# Tuning a nanobody against a bacterial acetyltransferase

The target is a bacterial acetyltransferase, possibly a single domain of it: MLVADRDGAIVGYVCYGPTPMTEGTYDLYWIASDPQVRGQGVGASLVSGMEGDLRRQKARIIRVETSATEAYGPTRGFYASMKYNEEARIRDFYKVGDDLIILTKRV

The starting nanobody, numbered sequentially along the chain: QVKLQESGGGLVQPGESLTLSCAVSVRLARLLESGWYRQAPGKQREMVASIFAGGIALYLDSVKGRFTVSRDNTKNTVKLQMNSLKPEDTAIYYCNAEQFSDQTIITYWGQGTQVTVSS

The two are predicted to dock like this:
Amino acid sequence: MLVADRDGAIVGYVCYGPTPMTEGTYDLYWIASDPQVRGQGVGASLVSGMEGDLRRQKARIIRVETSATEAYGPTRGFYASMKYNEEARIRDFYKVGDDLIILTKRV
Amino acid sequence: QVKLQESGGGLVQPGESLTLSCAVSVRLARLLESGWYRQAPGKQREMVASIFAGGIALYLDSVKGRFTVSRDNTKNTVKLQMNSLKPEDTAIYYCNAEQFSDQTIITYWGQGTQVTVSS
């Protein structure tokens, strides 16, 4: 887990690790940032730091799971800006009308 | 080519402090990210701390609150202040930098400096 700091305050974190039973595949488990500093590059820094760490660990694929609903539109837009792409979709995974989207980045 | 040179490693007792410094051969403003990794014997190299040009610092959760990464643009160095050192902090510490050039990320490493915290 990596913790983001700005001016001595914790402003976010990212938790990630290896995907079980794979070689070189990693999951982003979750990422969070302080809403009051949203838009100041905390999320991008956390993802970039994770990607740098995983590159040094010889990662091949980074996976992110998210929802297809409108509530997660900004989340999907963020990962698209970080060059993540939709790899798969499972309809009604979370509930009826709420699909799982699997995003990936090849490293 | 970016050259990185670490200094400040050594042998200390638990609870003591060390400051690592990394001299960088290009202006720090040209780097996307610079920071510190460590490798203990028999373990994989792990990220310890990094700092971005915009002032956001990232820390491994086990060192947050004890370690502080900073940049000194005047001396063109990246520093790691390590406080409350523990035996599990024993490792070779590597300065690292990343530069965006020609649509790629280029990664640079120093040679490493040994930090030993006696048990």

All structures and binding effects here are computed by a model, not measured.

## Trial 1

Problem: What does Glu33→Asp + Leu58→Phe do to the starting nanobody, our first template?

Solution: The variant is expected to be a much weaker binder, and the model cannot place it reliably. In the template, Glu33 in CDR1 only grazes target Gly49, while Leu58 in CDR2 nestles against target Ala4, Ser45 and Leu46. A rigid ring may not fit there, though the two changes cannot be separated.

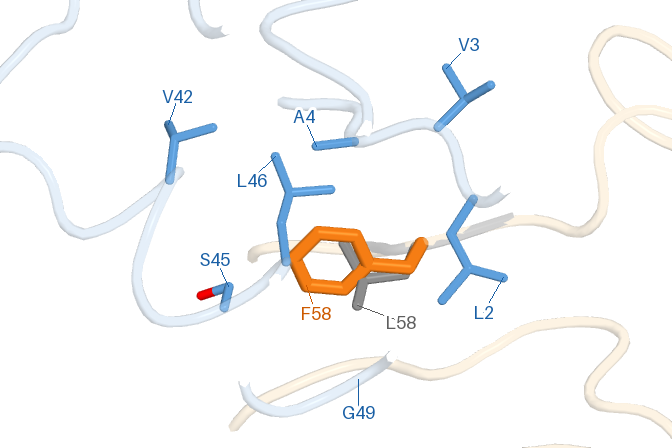
Leu58→Phe overlaid on the template's pose near target Ala4, Ser45 and Leu46, with the old side chain gray, the new one orange and target residues blue. Here and below, any dashes link polar atoms that lie close in one sampled model; some don't hold up in repeat predictions, and the text doesn't count them.

## Trial 2

Problem: How does CDR2 respond to Gly54→Trp + Ala57→Leu?

Solution: The pair is predicted to destabilize the complex severely, leaving no dependable pose. Both original residues use their backbones: Gly54 hydrogen-bonds to target Arg6, and Ala57 to the backbone of target Asp5. Added bulk, especially in place of a flexible glycine, may distort the loop.

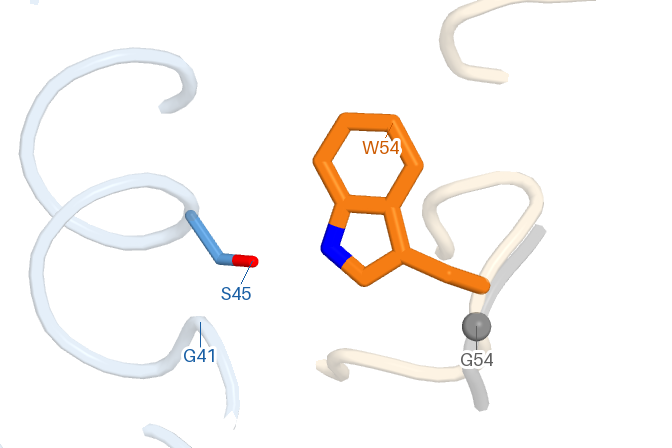
Gly54→Trp overlaid on the template's pose near target Gly41 and Ser45.

## Trial 3

Problem: What comes of Phe52→Trp + Ile56→Leu, both in CDR2?

Solution: By the model, this design is far less likely to bind, and its position is uncertain. The template's Phe52 rests on target Ser45 and Ser48, and its Ile56 fits among target Arg6, Gly41, Val42 and Ser45. Both replacements remain hydrophobic, so shape is the likelier difficulty.

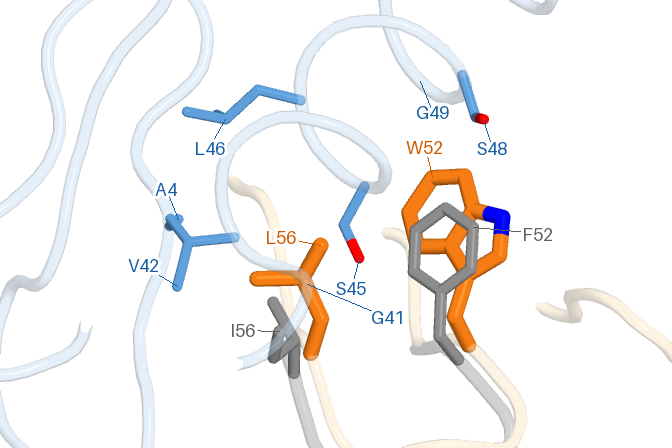
Phe52→Trp + Ile56→Leu overlaid on the template's pose beside target Val42, Ser45 and Ser48.

## Trial 4

Problem: How does Tyr59→Trp + Thr107→Val, spanning CDR2 and CDR3, fare?

Solution: A much weaker binder is expected, with no trustworthy docking. The template's Tyr59 pairs its backbone with target Val3 and leans on target Asp5, while Thr107 just brushes target Arg56. A larger ring could upset the pairing, or the loss of threonine's hydroxyl could matter.

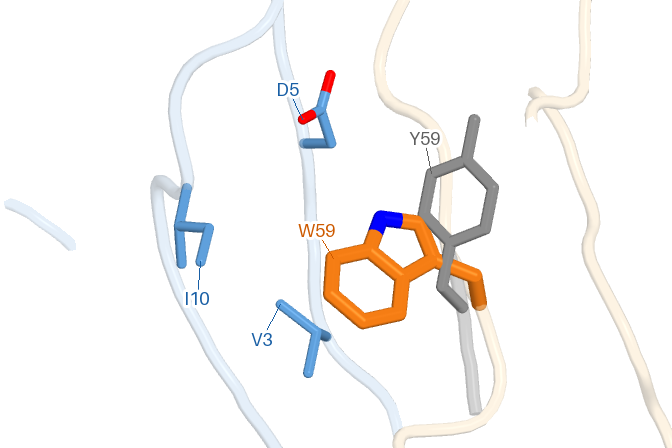
Tyr59→Trp with target Val3, Asp5 and Ile10.

## Trial 5

Problem: What happens with the adjacent CDR2 changes Gly55→Leu + Ile56→Val?

Solution: They are predicted to destabilize the complex greatly, and no clear binding mode emerges. Gly55 hardly meets target Asp5, but it may permit a turn that leucine would strain. Valine also offers one carbon fewer to the patch around target Val42.

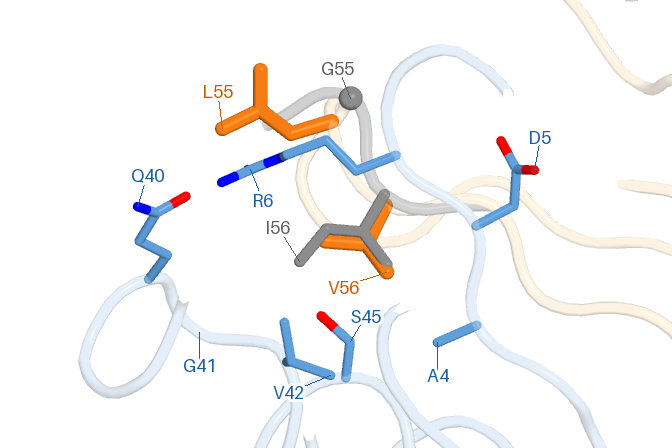
Gly55→Leu + Ile56→Val overlaid on the template's pose near target Asp5, Arg6 and Val42.

## Trial 6

Problem: What is the effect of Phe52→Leu + Ala57→Lys in CDR2?

Solution: This design is expected to be a stronger binder and becomes the template. Leu52 keeps the contact with target Ser45 but gives up Ser48, and Lys57 retains the backbone bond to target Asp5.

Elsewhere, binder Glu33 gains a salt bridge to target Arg56, framework Tyr37 trades packing on target Asp53 for a hydrogen bond, and Leu58 reaches target Gly49. Binder Gly54 loses its bond to target Arg6, and Ile56 leaves target Gly41. The smaller leucine may let the nanobody settle differently against the helix, but neither change is tested alone.

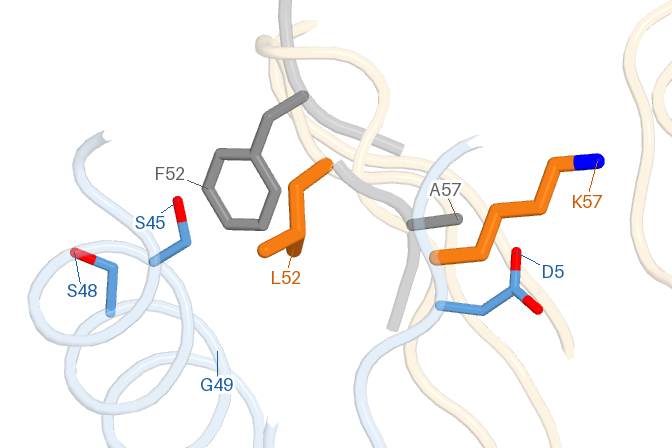
Phe52→Leu + Ala57→Lys with target Asp5, Ser45, Ser48 and Gly49.

## Trial 7

Problem: Where does Gly55→Pro + Lys57→Thr take the new template?

Solution: The model finds it far less likely to bind and settles on no firm pose. Proline restricts the backbone and threonine branches right beside it, so either might disturb the hydrogen bond from binder position 57 to target Asp5.

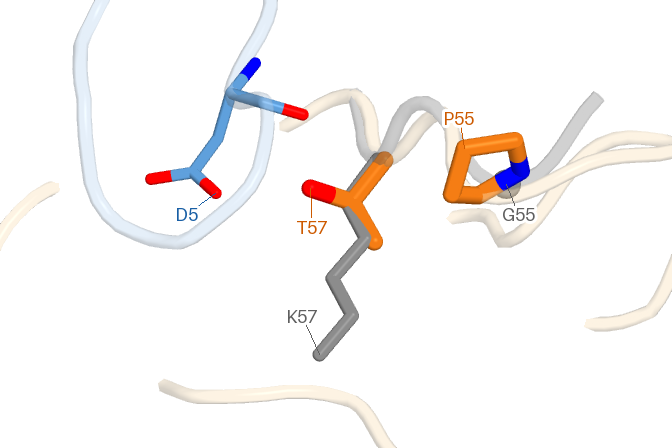
Gly55→Pro + Lys57→Thr overlaid on the template's pose beside target Asp5.

## Trial 8

Problem: How do Leu52→Ile in CDR2 and Thr107→Trp in CDR3 work together?

Solution: The prediction is a heavily destabilized complex with no reliable geometry. The template's Leu52 lies on target Ser45, and its Thr107 now sits against target Arg56. Isoleucine's earlier branch could fit the helix poorly, or tryptophan could crowd the arginine.

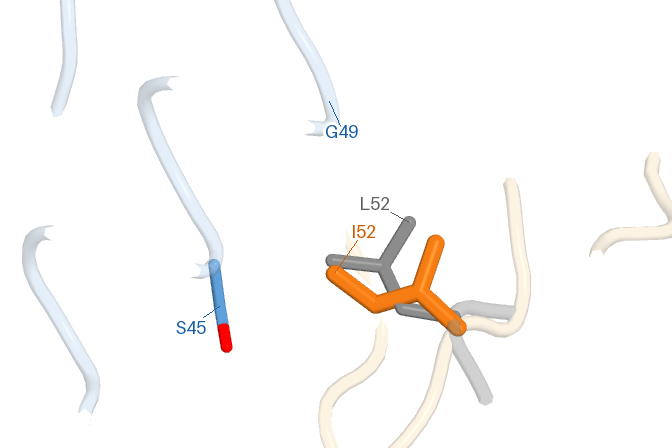
Leu52→Ile with target Ser45 and Gly49.

## Trial 9

Problem: What follows from Glu33→Asp in CDR1 + Ser101→Glu in CDR3?

Solution: The design is more likely to bind, by the model, and both changes enter the template. Asp33 keeps the salt bridge to target Arg56, position 101 has no lasting target contact before or after, and binder Glu98 stops packing against Arg56. These contacts do not explain the gain. Since aspartate is accepted here, Leu58→Phe looks the likelier cause in trial 1, although the template differed.

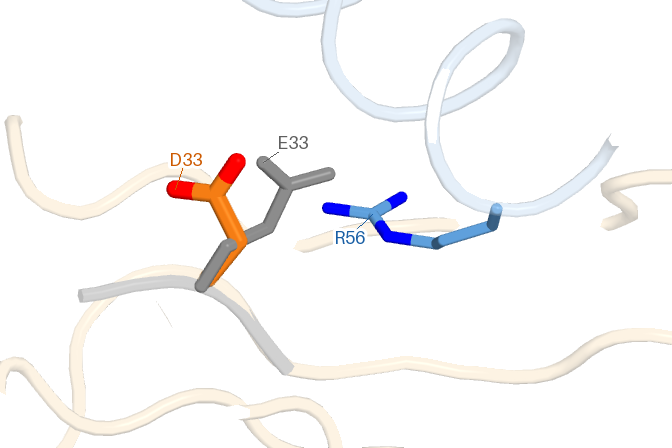
Glu33→Asp with target Arg56.

## Trial 10

Problem: What does Arg30→Ser in CDR1 + Asn96→Tyr in CDR3 bring?

Solution: The pair is predicted to stabilize the complex and is carried forward. Where Asn96 only skimmed target Arg56, Tyr96 both hydrogen-bonds to it and lies against it. Binder Glu98 regains its packing on that arginine, while Asp33 loses its salt bridge.

Tyrosine suits arginine, offering a flat ring and a hydroxyl to its long, charged side chain. Position 30 stays clear of the target, so Tyr96 is the more plausible contributor, though it is not isolated.

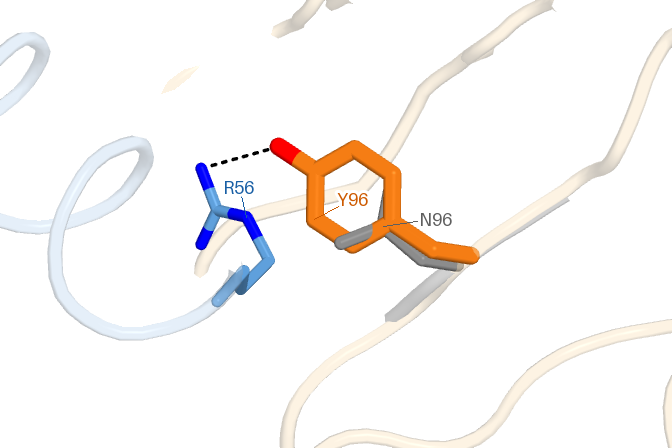
Asn96→Tyr with target Arg56.

## Trial 11

Problem: How does the template respond to Asp33→Lys + Leu58→Met?

Solution: Expect a much weaker binder, one the model cannot dock convincingly. Asp33 now only grazes target Arg56, but lysine would bring a like charge nearby. Unbranched methionine may also fill the space by target Ala4 and Gly49 less well than Leu58.

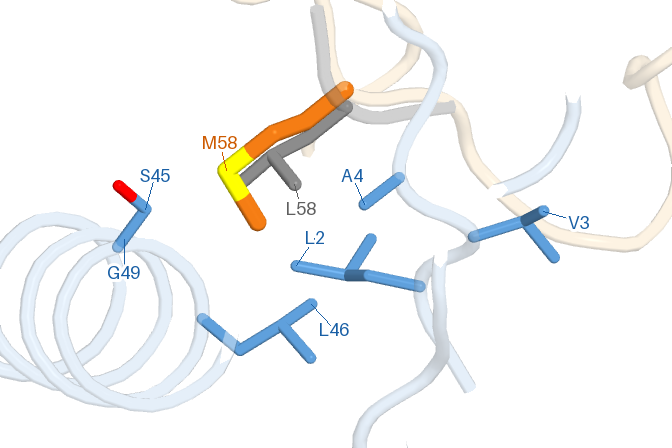
Leu58→Met overlaid on the template's pose near target Ala4, Leu46 and Gly49.

## Trial 12

Problem: What about Lys57→Arg in CDR2 + Phe100→Leu in CDR3?

Solution: The variant is about as likely to bind, by the model, so the template stays. Arg57 preserves the positive charge and the backbone bond to target Asp5. Neither phenylalanine nor leucine at binder position 100 holds a contact with the target, which fits the unchanged result.

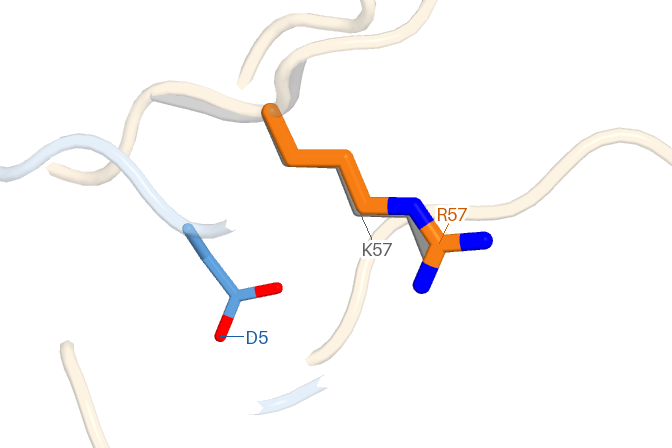
Lys57→Arg with target Asp5.

## Trial 13

Problem: What results from Ile56→Tyr in CDR2 + Tyr96→Asn in CDR3?

Solution: This combination is predicted to destabilize the complex sharply. Binder Tyr56 keeps isoleucine's contacts with target Arg6 and Val42, adds Val11 and Ser45, and hydrogen-bonds to Arg6 and the Gln40 backbone. Asn96, however, scarcely reaches target Arg56, and binder Glu98 no longer packs there, although Asp33 recovers its salt bridge.

The loss is consistent with Tyr96 being valuable, but Tyr56 could also be a strained fit. Extra contacts at one site do not guarantee a better prediction.

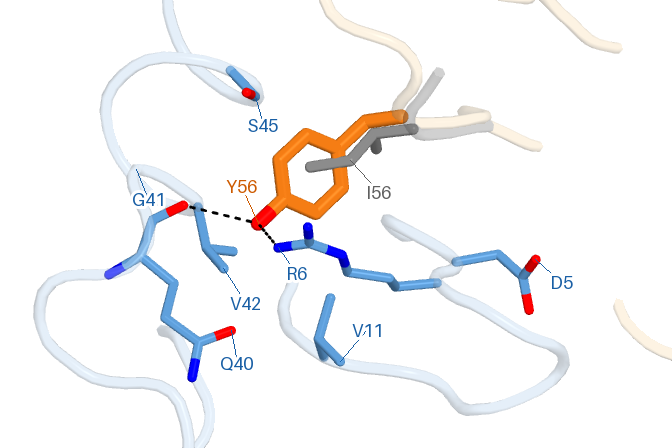
Ile56→Tyr with target Arg6, Val11, Gln40, Val42 and Ser45.

## Trial 14

Problem: How does Tyr59→Phe + Thr107→Arg compare with the template?

Solution: It is expected to be a far weaker binder. Phe59 retains tyrosine's backbone bond to target Val3 and its contact with Asp5. Arg107 still lies against target Arg56 but now puts two positive charges together. Meanwhile, target Arg55 loses its salt bridge with binder Glu98 and its contact with Ile105. Repulsion is the most plausible explanation.

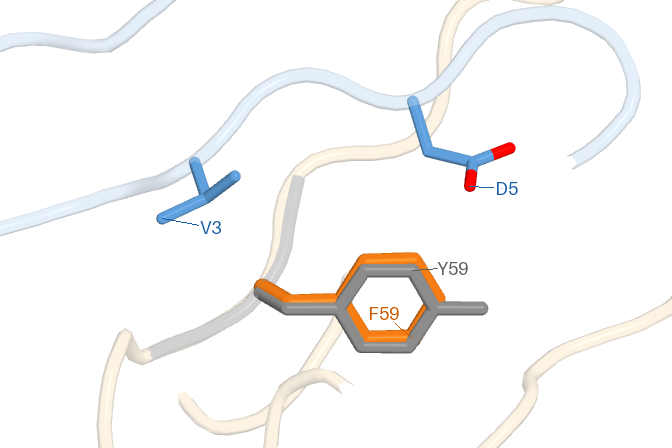
Tyr59→Phe with target Val3 and Asp5.

## Trial 15

Problem: What do Ile56→Thr + Tyr59→Leu do in CDR2?

Solution: Complex stability is predicted to stay about the same, and the template is kept. Binder Thr56 stays against target Arg6, adds a hydrogen bond to it, and exchanges Val42 for Ser45. Leu59 keeps the backbone pairing but rests on target Val3 instead of Asp5, and framework Lys64 loses its salt bridge to Asp5. Gains and losses may cancel.

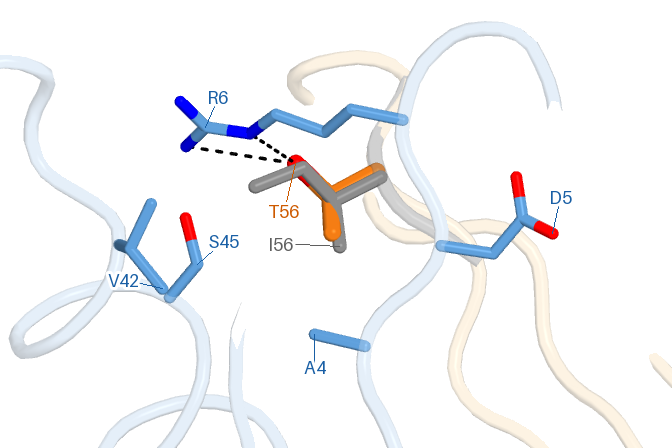
Ile56→Thr with target Arg6, Val42 and Ser45.

## Trial 16

Problem: How does CDR2 fare with Ile56→Asn + Leu58→Lys?

Solution: The model rates it much less likely to bind and gives no credible pose. Ile56 had covered target Arg6 and Val42, and Leu58 target Ala4 and Gly49. The preceding variant tolerates a polar residue at binder position 56, so burying lysine's charge at 58 is the stronger suspect, although asparagine could contribute.

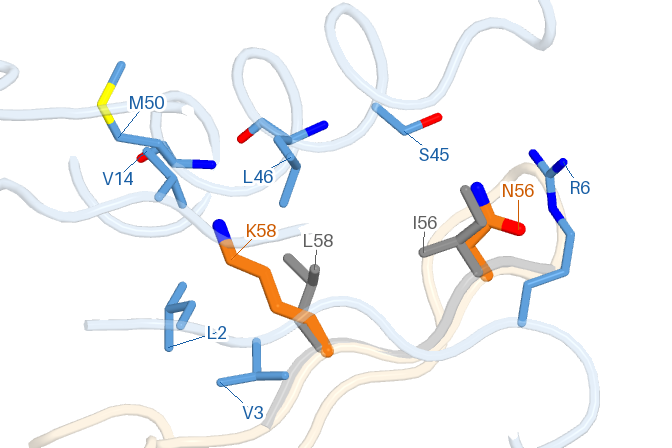
Ile56→Asn + Leu58→Lys overlaid on the template's pose near target Leu2, Arg6, Ser45 and Leu46.

## Trial 17

Problem: What is the outcome of Asp33→Leu + Tyr59→Arg?

Solution: A greatly destabilized complex is predicted, with the arrangement left unresolved. Leucine removes a negative charge near target Arg56. Arginine might attract target Asp5, but it replaces the ring resting there and could repel binder Lys64, which already pairs with that aspartate.

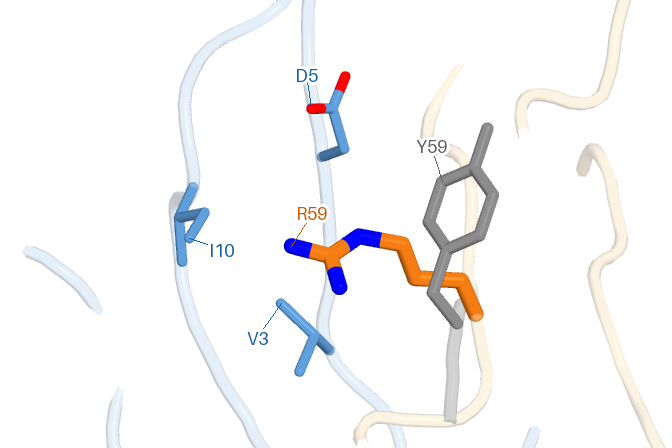
Tyr59→Arg with target Val3, Asp5 and Ile10.

## Trial 18

Problem: What happens with Leu58→Asp in CDR2 + Glu98→Trp in CDR3?

Solution: The variant is expected to be a much weaker binder, and the model cannot position it with confidence. Aspartate puts a charge where Leu58 meets target Ala4 and Gly49. Tryptophan cannot form Glu98's salt bridges to target Arg55 and Arg56. Either could account for the loss.

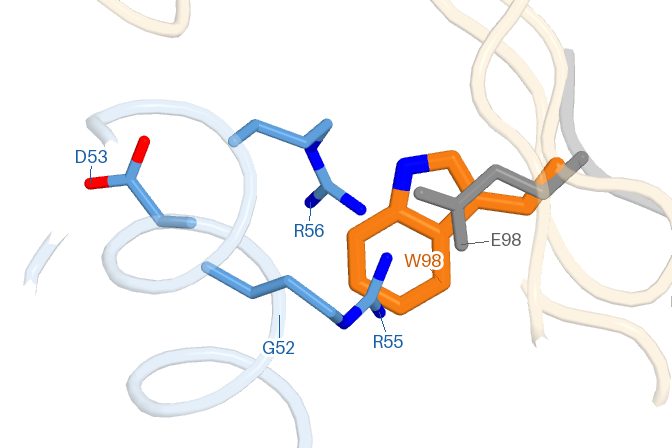
Glu98→Trp overlaid on the template's pose near target Asp53, Arg55 and Arg56.

## What this target wants from a binder

The best design is the template from trial 10: QVKLQESGGGLVQPGESLTLSCAVSVRLASLLDSGWYRQAPGKQREMVASILAGGIKLYLDSVKGRFTVSRDNTKNTVKLQMNSLKPEDTAIYYCYAEQFEDQTIITYWGQGTQVTVSS

It carries Arg30→Ser + Glu33→Asp + Phe52→Leu + Ala57→Lys + Asn96→Tyr + Ser101→Glu. It is expected to be a much stronger binder than the starting nanobody, and the model is confident in its interface.

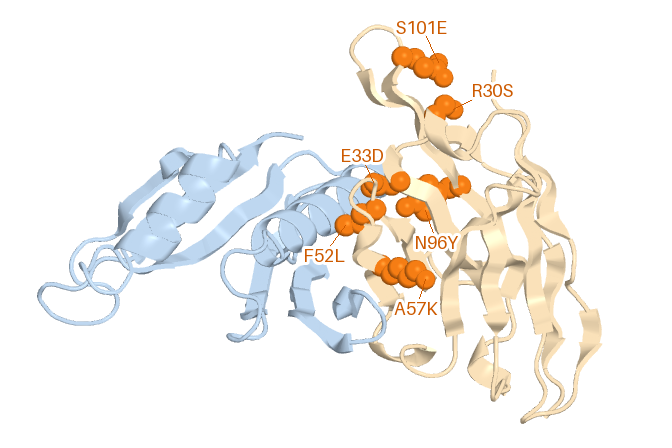
The whole final complex, with the target pale blue, the binder pale orange and side chains that differ from the start as orange spheres.

Along the target's first residues, the predictions favor backbone pairing: binder Lys57 with Asp5, Tyr59 with Val3, and Asp61 with Met1. Binder Lys64 adds a salt bridge to Asp5. Lysine or arginine suits position 57, and leucine can stand in at 59 when paired with Thr56.

Against the target helix and neighboring strand, they favor medium-sized aliphatic side chains. Binder Leu52 covers Ser45 and Gly49, Ile56 meets Arg6 and Val42, and Leu58 lies on Ala4 and Gly49. Framework Met47 rests on Leu2 and Asp53.

Around target Arg55 and Arg56, they favor acidic and aromatic partners. Binder Glu98 forms salt bridges to both, Tyr37 and Tyr96 hydrogen-bond to Arg56, and Ile105, Thr107 and Trp109 supply packing.

The predictions argue against positive charge at binder positions 33 and 107, replacing Gly54 or Gly55, and giving up Leu58, Tyr96, Glu98 or Thr107. Because every trial pairs two changes, these warnings reflect patterns and chemistry, and none is proven for a single residue.